Designing a nanobody against a Cro/Cl family transcriptional regulator

The target is a Cro/Cl family transcriptional regulator from Enterobacterales: MKPVIKTKITGLATKSEIARRIGVKPQAVHQWMLKHIPPYQVIPFCAALEWSVTPHQVDPVLYPNPNDGLPAELHGSSAAA

The starting nanobody, numbered sequentially along its chain, is: QVQLQESGGGLVQAGGSLRLSCTASGRTSDIYWMGWFRQAPGKDREFVAAIIWNTGITDNAGSVKGRFTISRDNAKNTVYLQMNSLKPEDTAVYYCAAGTISYGSGYSLRKYWGQGTQVTVSS

The two are predicted to dock like this:
Amino acid sequence: MKPVIKTKITGLATKSEIARRIGVKPQAVHQWMLKHIPPYQVIPFCAALEWSVTPHQVDPVLYPNPNDGLPAELHGSSAAA
Amino acid sequence: QVQLQESGGGLVQAGGSLRLSCTASGRTSDIYWMGWFRQAPGKDREFVAAIIWNTGITDNAGSVKGRFTISRDNAKNTVYLQMNSLKPEDTAVYYCAAGTISYGSGYSLRKYWGQGTQVTVSS
């Protein structure tokens, strides 16, 4: 995950709030931000941030196209302000 | 609203193989991943493997990489865990899991668990 995306995420919600929305411990989200988000958690992570970041922005190796993992109704819309 | 039915657990000698299966029923159209977790006595439940339903992308825990393979049959809503080169430390209750996402009135994230199946690896 690129540093600019990490900075955007920290401006959207705290790690504790993200953890609460997903149903994990805050320590898990902290480790994800240091290392990587497990593949099965990428979509829940983006959904918890209300798609302000996309699966492509979070994990471009697993989601190489801009709309990969993104709900169909959000295709063609900007996820970033 | 999603039910998970596991099968394939049992007793096996070290070095042996087992294949676990898990079939989802109910409101399966919202499933975006399925996978396996395990819990040994006195330890926390730990991730084993998962598959992203629409892409087929897989992820495995480091402790099982190269030995366990997760796969799917989308037509049957079934995920498989092929466990090879089993070791006594793989002994645990194995739980099938599924994650759903719904975009109705906002978003809704849910996780579902099977009842668990015992895998015992004897030396």
């Amino acid at each position: 995950m690129k540093p600019v995306i990490k900075t955007k995420i920290t401006g959207l919600a705290t790690k504790s709030e993200i953890a609460r929305r997903i149903g994990v411990k805050p320590q898990a989200v902290h480790q994800w931000m240091l290392k990587h988000i497990p593949p099965y958690q990428v979509i829940p992570f983006c959904a918890a941030l209300e798609w302000s970041v996309t699966p492509h922005q979070v994990d471009p190796v697993l989601y190489p196209n801009p709309n990969d993992g993104l709900p169909a109704e959000l295709h063609g819309s900007s996820a970033a302000a | 609203q999603v039910q998970l039915q596991e099968s394939g657990g049992g007793l096996v000698q070290a070095g042996g193989s087992l294949r676990l299966s898990c079939t989802a029923s109910g409101r399966t159209s919202d499933i975006y991943w399925m996978g396996w977790f395990r819990q040994a006595p006195g330890k926390d439940r730990e991730f084993v493997a998962a598959i992203i339903w629409n892409t087929g992308i897989t992820d495995n825990a480091g402790s099982v990489k190269g030995r366990f393979t997760i796969s799917r049959d989308n037509a049957k809503n079934t995920v498989y865990l092929q466990m090879n080169s089993l070791k006594p430390e793989d002994t645990a209750v194995y739980y099938c899991a599924a994650g759903t996402i719904s975009y109705g009135s906002g978003y809704s994230l849910r996780k579902y668990w099977g009842q668990g199946t015992q895998v015992t690896v004897s030396s």

All structures and binding effects here are computed, and only experiments could confirm them.

1. The first round makes T100→V in the binder's CDR3, where the threonine has no stable contact with the target. Predicted binding is weaker, and the starting design remains the parent. The variant cannot be placed reliably on the target, which the contacts do not explain.

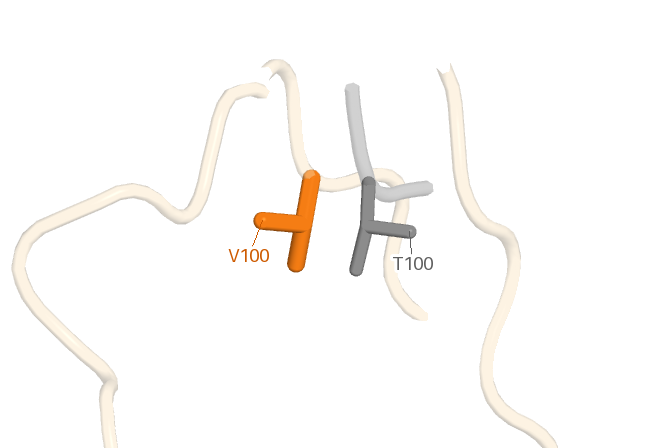
T100→V, with no target residue near enough to draw; close-ups show old side chains in gray, new ones in orange and target residues in blue. Only one of the repeated predictions is pictured each time, with dashes for its possible hydrogen bonds; the discussion ignores those that don't recur across predictions.

2. Y103→K replaces a CDR3 tyrosine resting on target W51 and P71. The modelled interface improves, and this variant becomes the parent. K103 lies against target E73, where a positive charge plausibly suits the acidic neighbor. Binder Y107 takes over the W51/P71 patch and hydrogen-bonds to target E73 and, through backbone, to E50, so the benefit may come partly from making room for it.

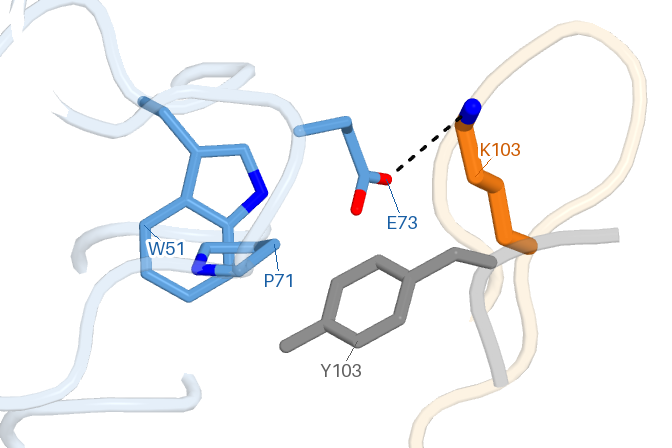
Y103→K beside target W51, P71 and E73.

3. This round combines I52→Y, G106→Y and Y107→W. In CDR2, I52 touches target P39 and Y40; in CDR3, G106 grazes target E50 and Y107 holds its new patch. The variant is expected to be a much weaker binder and is dropped. No reliable pose emerges. Three enlarged side chains may crowd the interface, but none can be blamed individually.

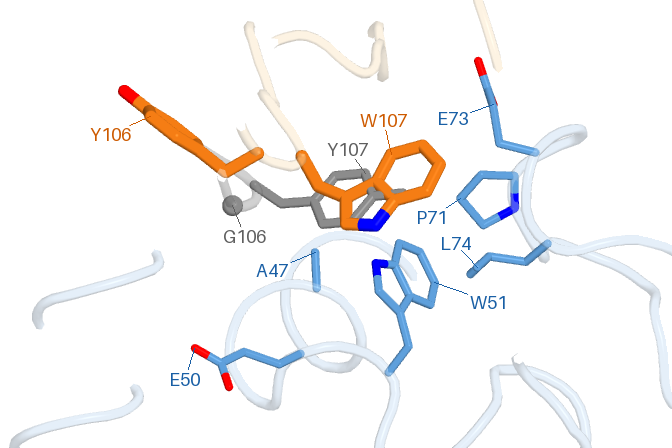
Y107→W and G106→Y near target E50, W51, P71 and E73.

4. Y107→R changes only the tyrosine that contacts target E50, W51, P71 and E73. The mutation is predicted to be damaging, so the parent stays. Arginine keeps only W51, and binder K103 loses target E73. Despite the nearby glutamates, a flat ring seems to suit this patch better than a flexible positive side chain.

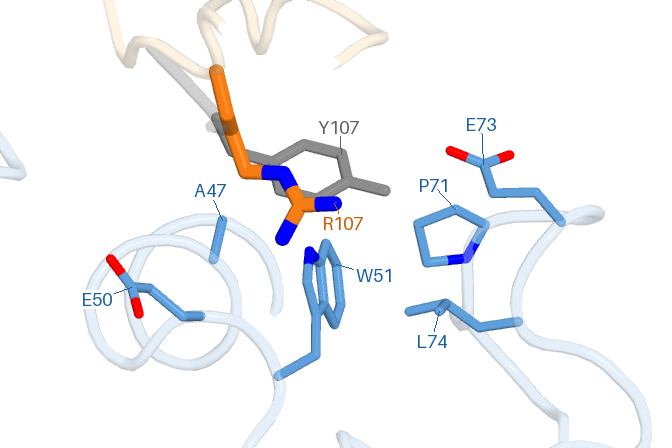
Y107→R with target E50, W51, P71 and E73.

5. W33→F in CDR1 is joined by I57→F and D59→G in CDR2. W33 touches target Y40, I57 touches target L62, and D59 touches target P39 and Y40. Predicted binding is far weaker, and all three are discarded. The model finds no dependable pose, perhaps because shrinking two side chains strips away support around target Y40.

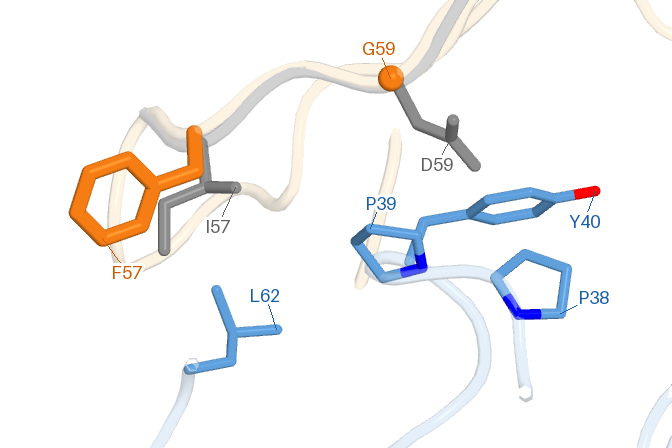
I57→F and D59→G, overlaid on the parent's pose, near target P39, Y40 and L62.

6. Next come G106→K, Y107→W and K111→Q, all in CDR3. G106 skims target E50, Y107 covers the W51/P71 patch, and K111 touches target G23 and hydrogen-bonds to its backbone. The set is predicted to be advantageous and forms the new parent. W107 spreads over target A47, E50, W51 and P71, keeping the backbone hydrogen bond to E50. K106 meets target E50, Q111 makes only glancing contacts, and binder L109 reaches target R21 and I22. The broader ring and the lysine beside a glutamate may both help. Evidently tryptophan at 107 does not by itself explain round 3.

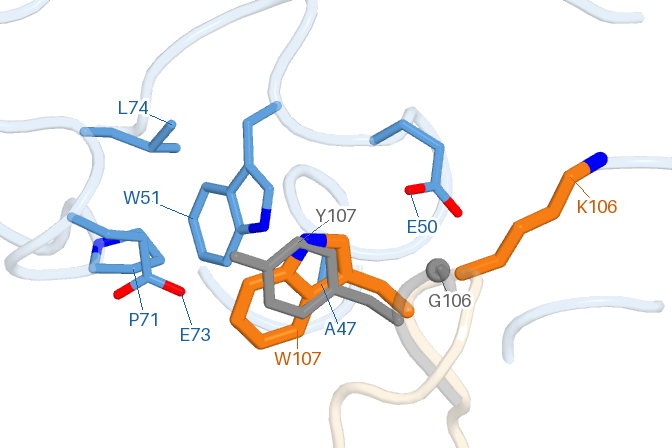
Y107→W and G106→K near target A47, E50, W51 and P71.

7. W107→I removes the ring lying across target A47, E50, W51 and P71. The modelled interface deteriorates sharply, and tryptophan is retained. The variant has no credible pose. Hydrophobicity alone appears insufficient here: a short, branched side chain probably cannot span the patch.

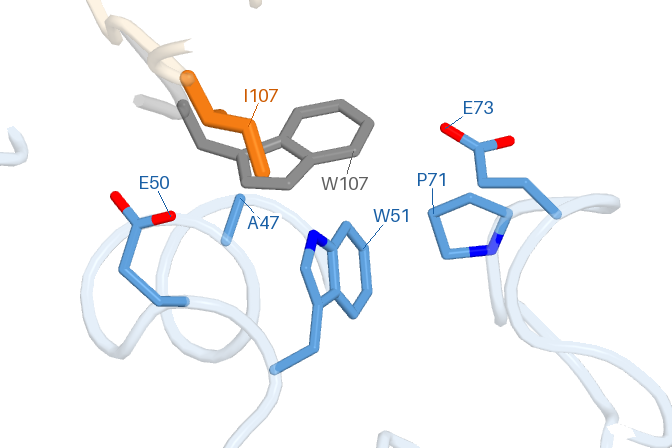
W107→I, overlaid on the parent's pose, with target A47, E50, W51 and P71.

8. Here W107→I, on that same patch, accompanies I52→E and D59→E, whose original residues touch target Y40 and P39 respectively. The combination is predicted to be very harmful and is not kept. Again no pose is reliable. Since W107→I does this alone, we learn little about the glutamates.

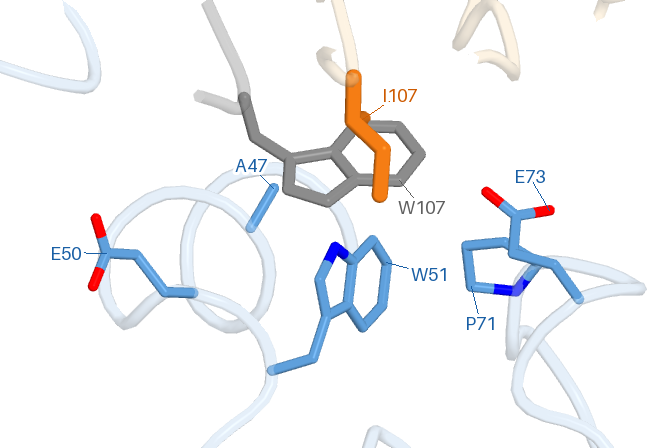
W107→I near target A47, E50, W51 and P71.

9. L109→H alters a CDR3 leucine nestled against target R21, I22, P44, A47 and A48. This variant is expected to be a weaker binder, leaving the parent unchanged. Histidine retains only I22 and P44, the binder shifts, and its A50 and I52 leave target Y40. A polar ring likely fits this mostly nonpolar surface less well than leucine.

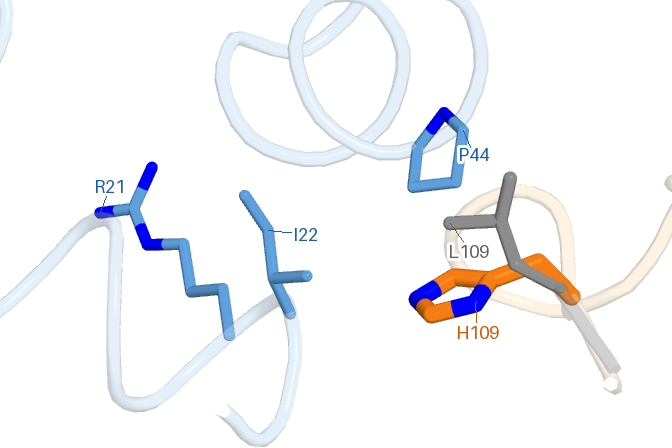
L109→H, with the parent overlaid on the new pose, near target R21, I22 and P44.

10. The CDR3 mutations are I101→M, W107→N and Q111→F. I101 sits on target I43 and P44, W107 covers its patch, and Q111 brushes the target around G23 and Q41. Predicted binding is weaker, so none is carried forward. In a shifted pose, M101 touches target I43, W51 and P71, F111 touches target Y40 and P44, and N107 makes no lasting contact. The new contacts may fail to compensate for the missing tryptophan.

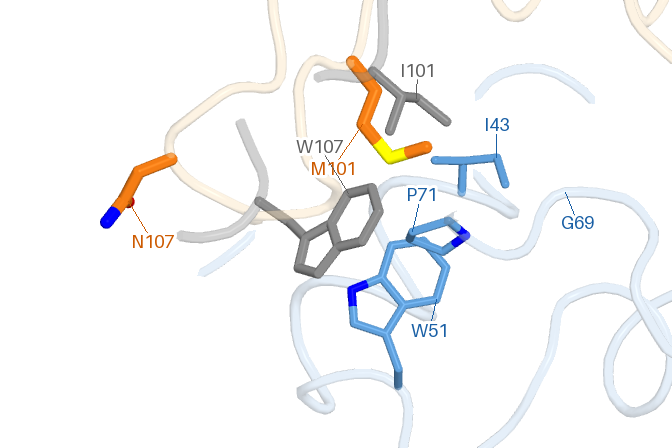
I101→M and W107→N, with the parent overlaid on the new pose, near target I43, W51 and P71.

11. Y32→V in CDR1 comes with S102→R and S108→R in CDR3. Y32 lies on target I43 and P44, while neither serine has a stable contact. Together they are predicted to be helpful, and the variant becomes the parent. Valine keeps both contacts, suggesting that a small nonpolar group suffices. Binder I101 moves from target I43 and P44 to A47 and W51. Neither arginine engages the target consistently, and the contacts do not reveal which mutation matters.

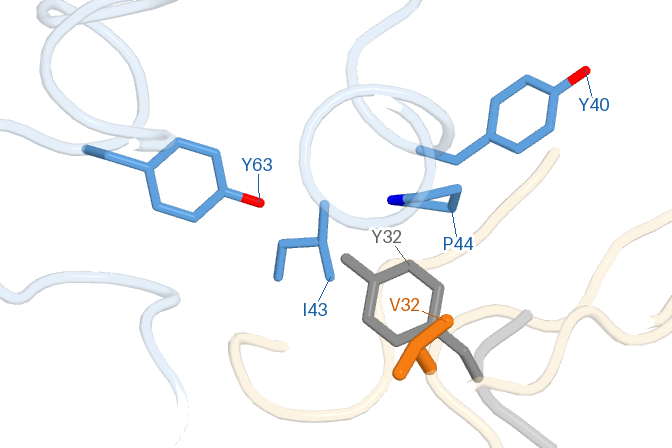
Y32→V among target Y40, I43, P44 and Y63.

12. This round makes I52→V and T55→S in CDR2, with G99→M and T100→V in CDR3. Only I52 has stable contacts, with target P39 and Y40. Predicted binding is stronger, and all four pass into the new parent. V52 keeps Y40, M99 reaches target P44, and S55 and V100 make no lasting contact. Binder W33 gains target P44 and binder I57 gains target Y63, though K106 loses target E50. Methionine may fill a gap over the proline, but its effect is not isolated. T100→V, unfavorable alone in round 1, is accommodated in this setting.

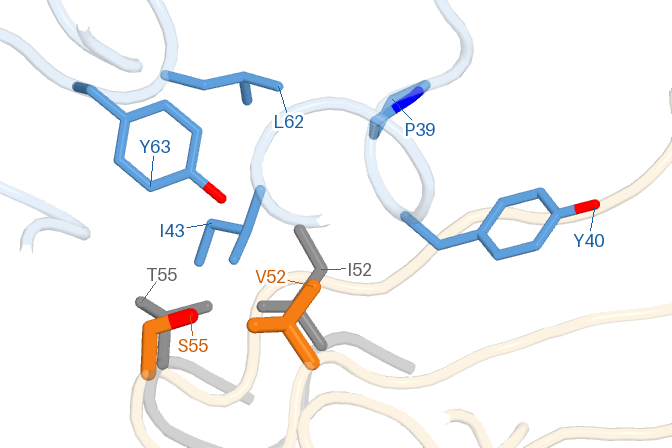
I52→V and T55→S near target P39, Y40, L62 and Y63.

13. D59→F replaces the binder aspartate touching target P39 and Y40. The mutation is predicted to be severely damaging, and aspartate stays. Phenylalanine touches the same pair, but binder I57 loses target Y63 and binder I101 loses target I43 and P44. The bulky ring may disturb how the rest of the binder sits.

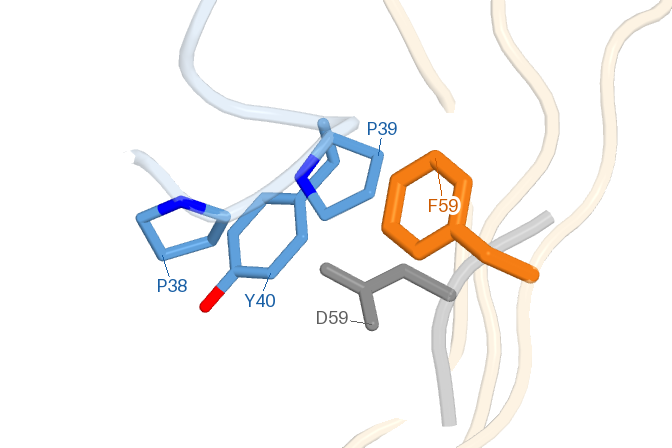
D59→F beside target P38, P39 and Y40.

14. V32→P, I57→L and Q111→N change all three CDRs. V32 touches target I43, I57 touches target L62 and Y63, and Q111 hydrogen-bonds to the backbone of target I22. The modelled interface deteriorates greatly, and the parent stands. P32 keeps I43, L57 trades Y63 for target P64, and N111 loses the hydrogen bond, perhaps being too short. The pose shifts, pulling binder A50 and V52 off target Y40, although no single mutation can be held responsible.

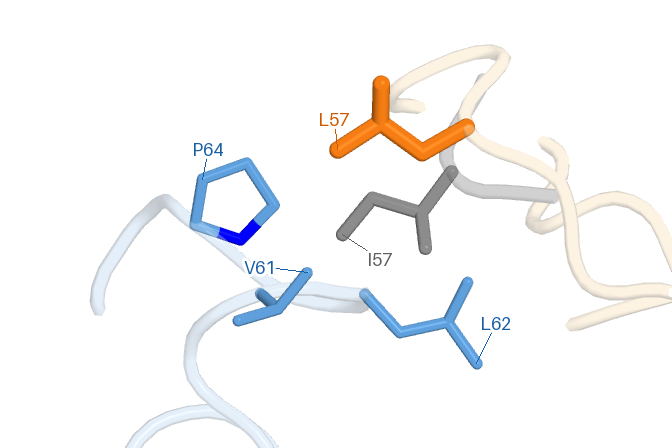
I57→L, with the parent overlaid on the new pose, near target V61, L62 and P64.

15. A50→L and D59→E in CDR2 join I101→V and W107→R in CDR3. A50 and D59 both touch target Y40, D59 also meets target P39, I101 lies on target I43, P44 and A47, and W107 covers its patch. The variant is expected to be a weaker binder and is set aside. The pose shifts, with L50 on target P39, Y40 and L62, and V101 on target W51 and P71. R107 forms a salt bridge with target E50 but approaches the positive target R21, while E59 nears the target's own D59. Like-charge repulsion and loss of the ring probably outweigh the salt bridge.

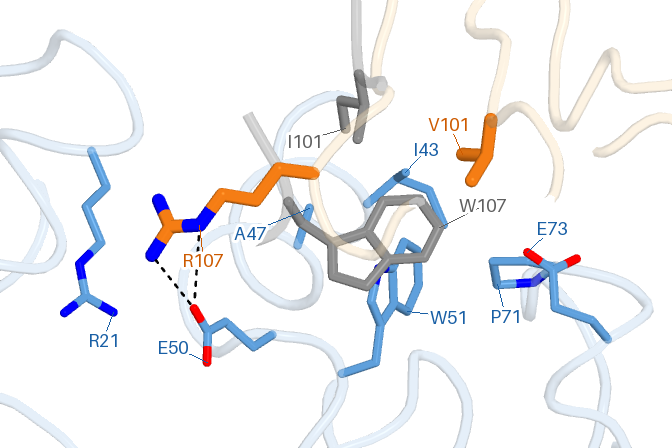
W107→R and I101→V near target R21, E50, W51 and P71.

16. I101→V alone trims the side chain on target I43, P44 and A47. It is predicted to be tolerated, with essentially no change, and the parent is kept. Valine retains only A47, while binder V32 picks up target P44, possibly offsetting the loss. This mutation alone is unlikely to explain round 15.

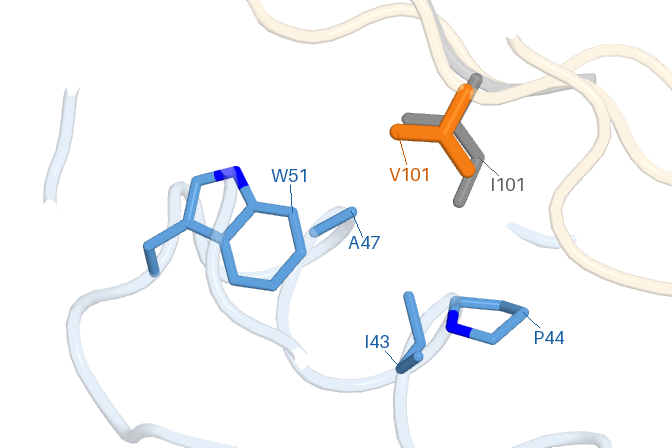
I101→V with target I43, P44, A47 and W51.

The best design comes from round 12 and carries the mutations of rounds 2, 6, 11 and 12. It has a confidently modelled interface and is expected to be a much stronger binder than the starting nanobody.

Its sequence is: QVQLQESGGGLVQAGGSLRLSCTASGRTSDIVWMGWFRQAPGKDREFVAAIVWNSGITDNAGSVKGRFTISRDNAKNTVYLQMNSLKPEDTAVYYCAAMVIRKGSKWRLRQYWGQGTQVTVSS

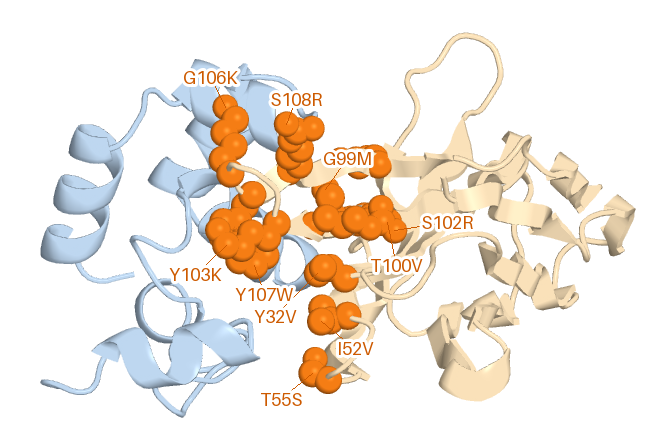
The final complex, with the target in pale blue, the binder in pale orange and side chains that differ from the start as orange spheres.

For this target, the predictions favor a largely nonpolar interface. The clearest requirements are an aromatic residue at binder position 107, tryptophan in the best design, over target W51 and P71, and leucine at 109 against target I22, P44, A47 and A48. Binder V32, M99 and I101 cover target I43, P44 and A47, with valine also acceptable at 101. Binder W33, framework F47, A50, V52 and D59 surround target Y40, while I57 meets target L62 and Y63 and Q111 hydrogen-bonds to the target I22 backbone. Lysine is favored over tyrosine at 103, although it has no stable contact in the final model.

The predictions argue against isoleucine or arginine at 107, histidine at 109 and phenylalanine at 59. Enlarging binder residues 50 or 52 beside target Y40 also looks risky, though that evidence comes only from combined mutations.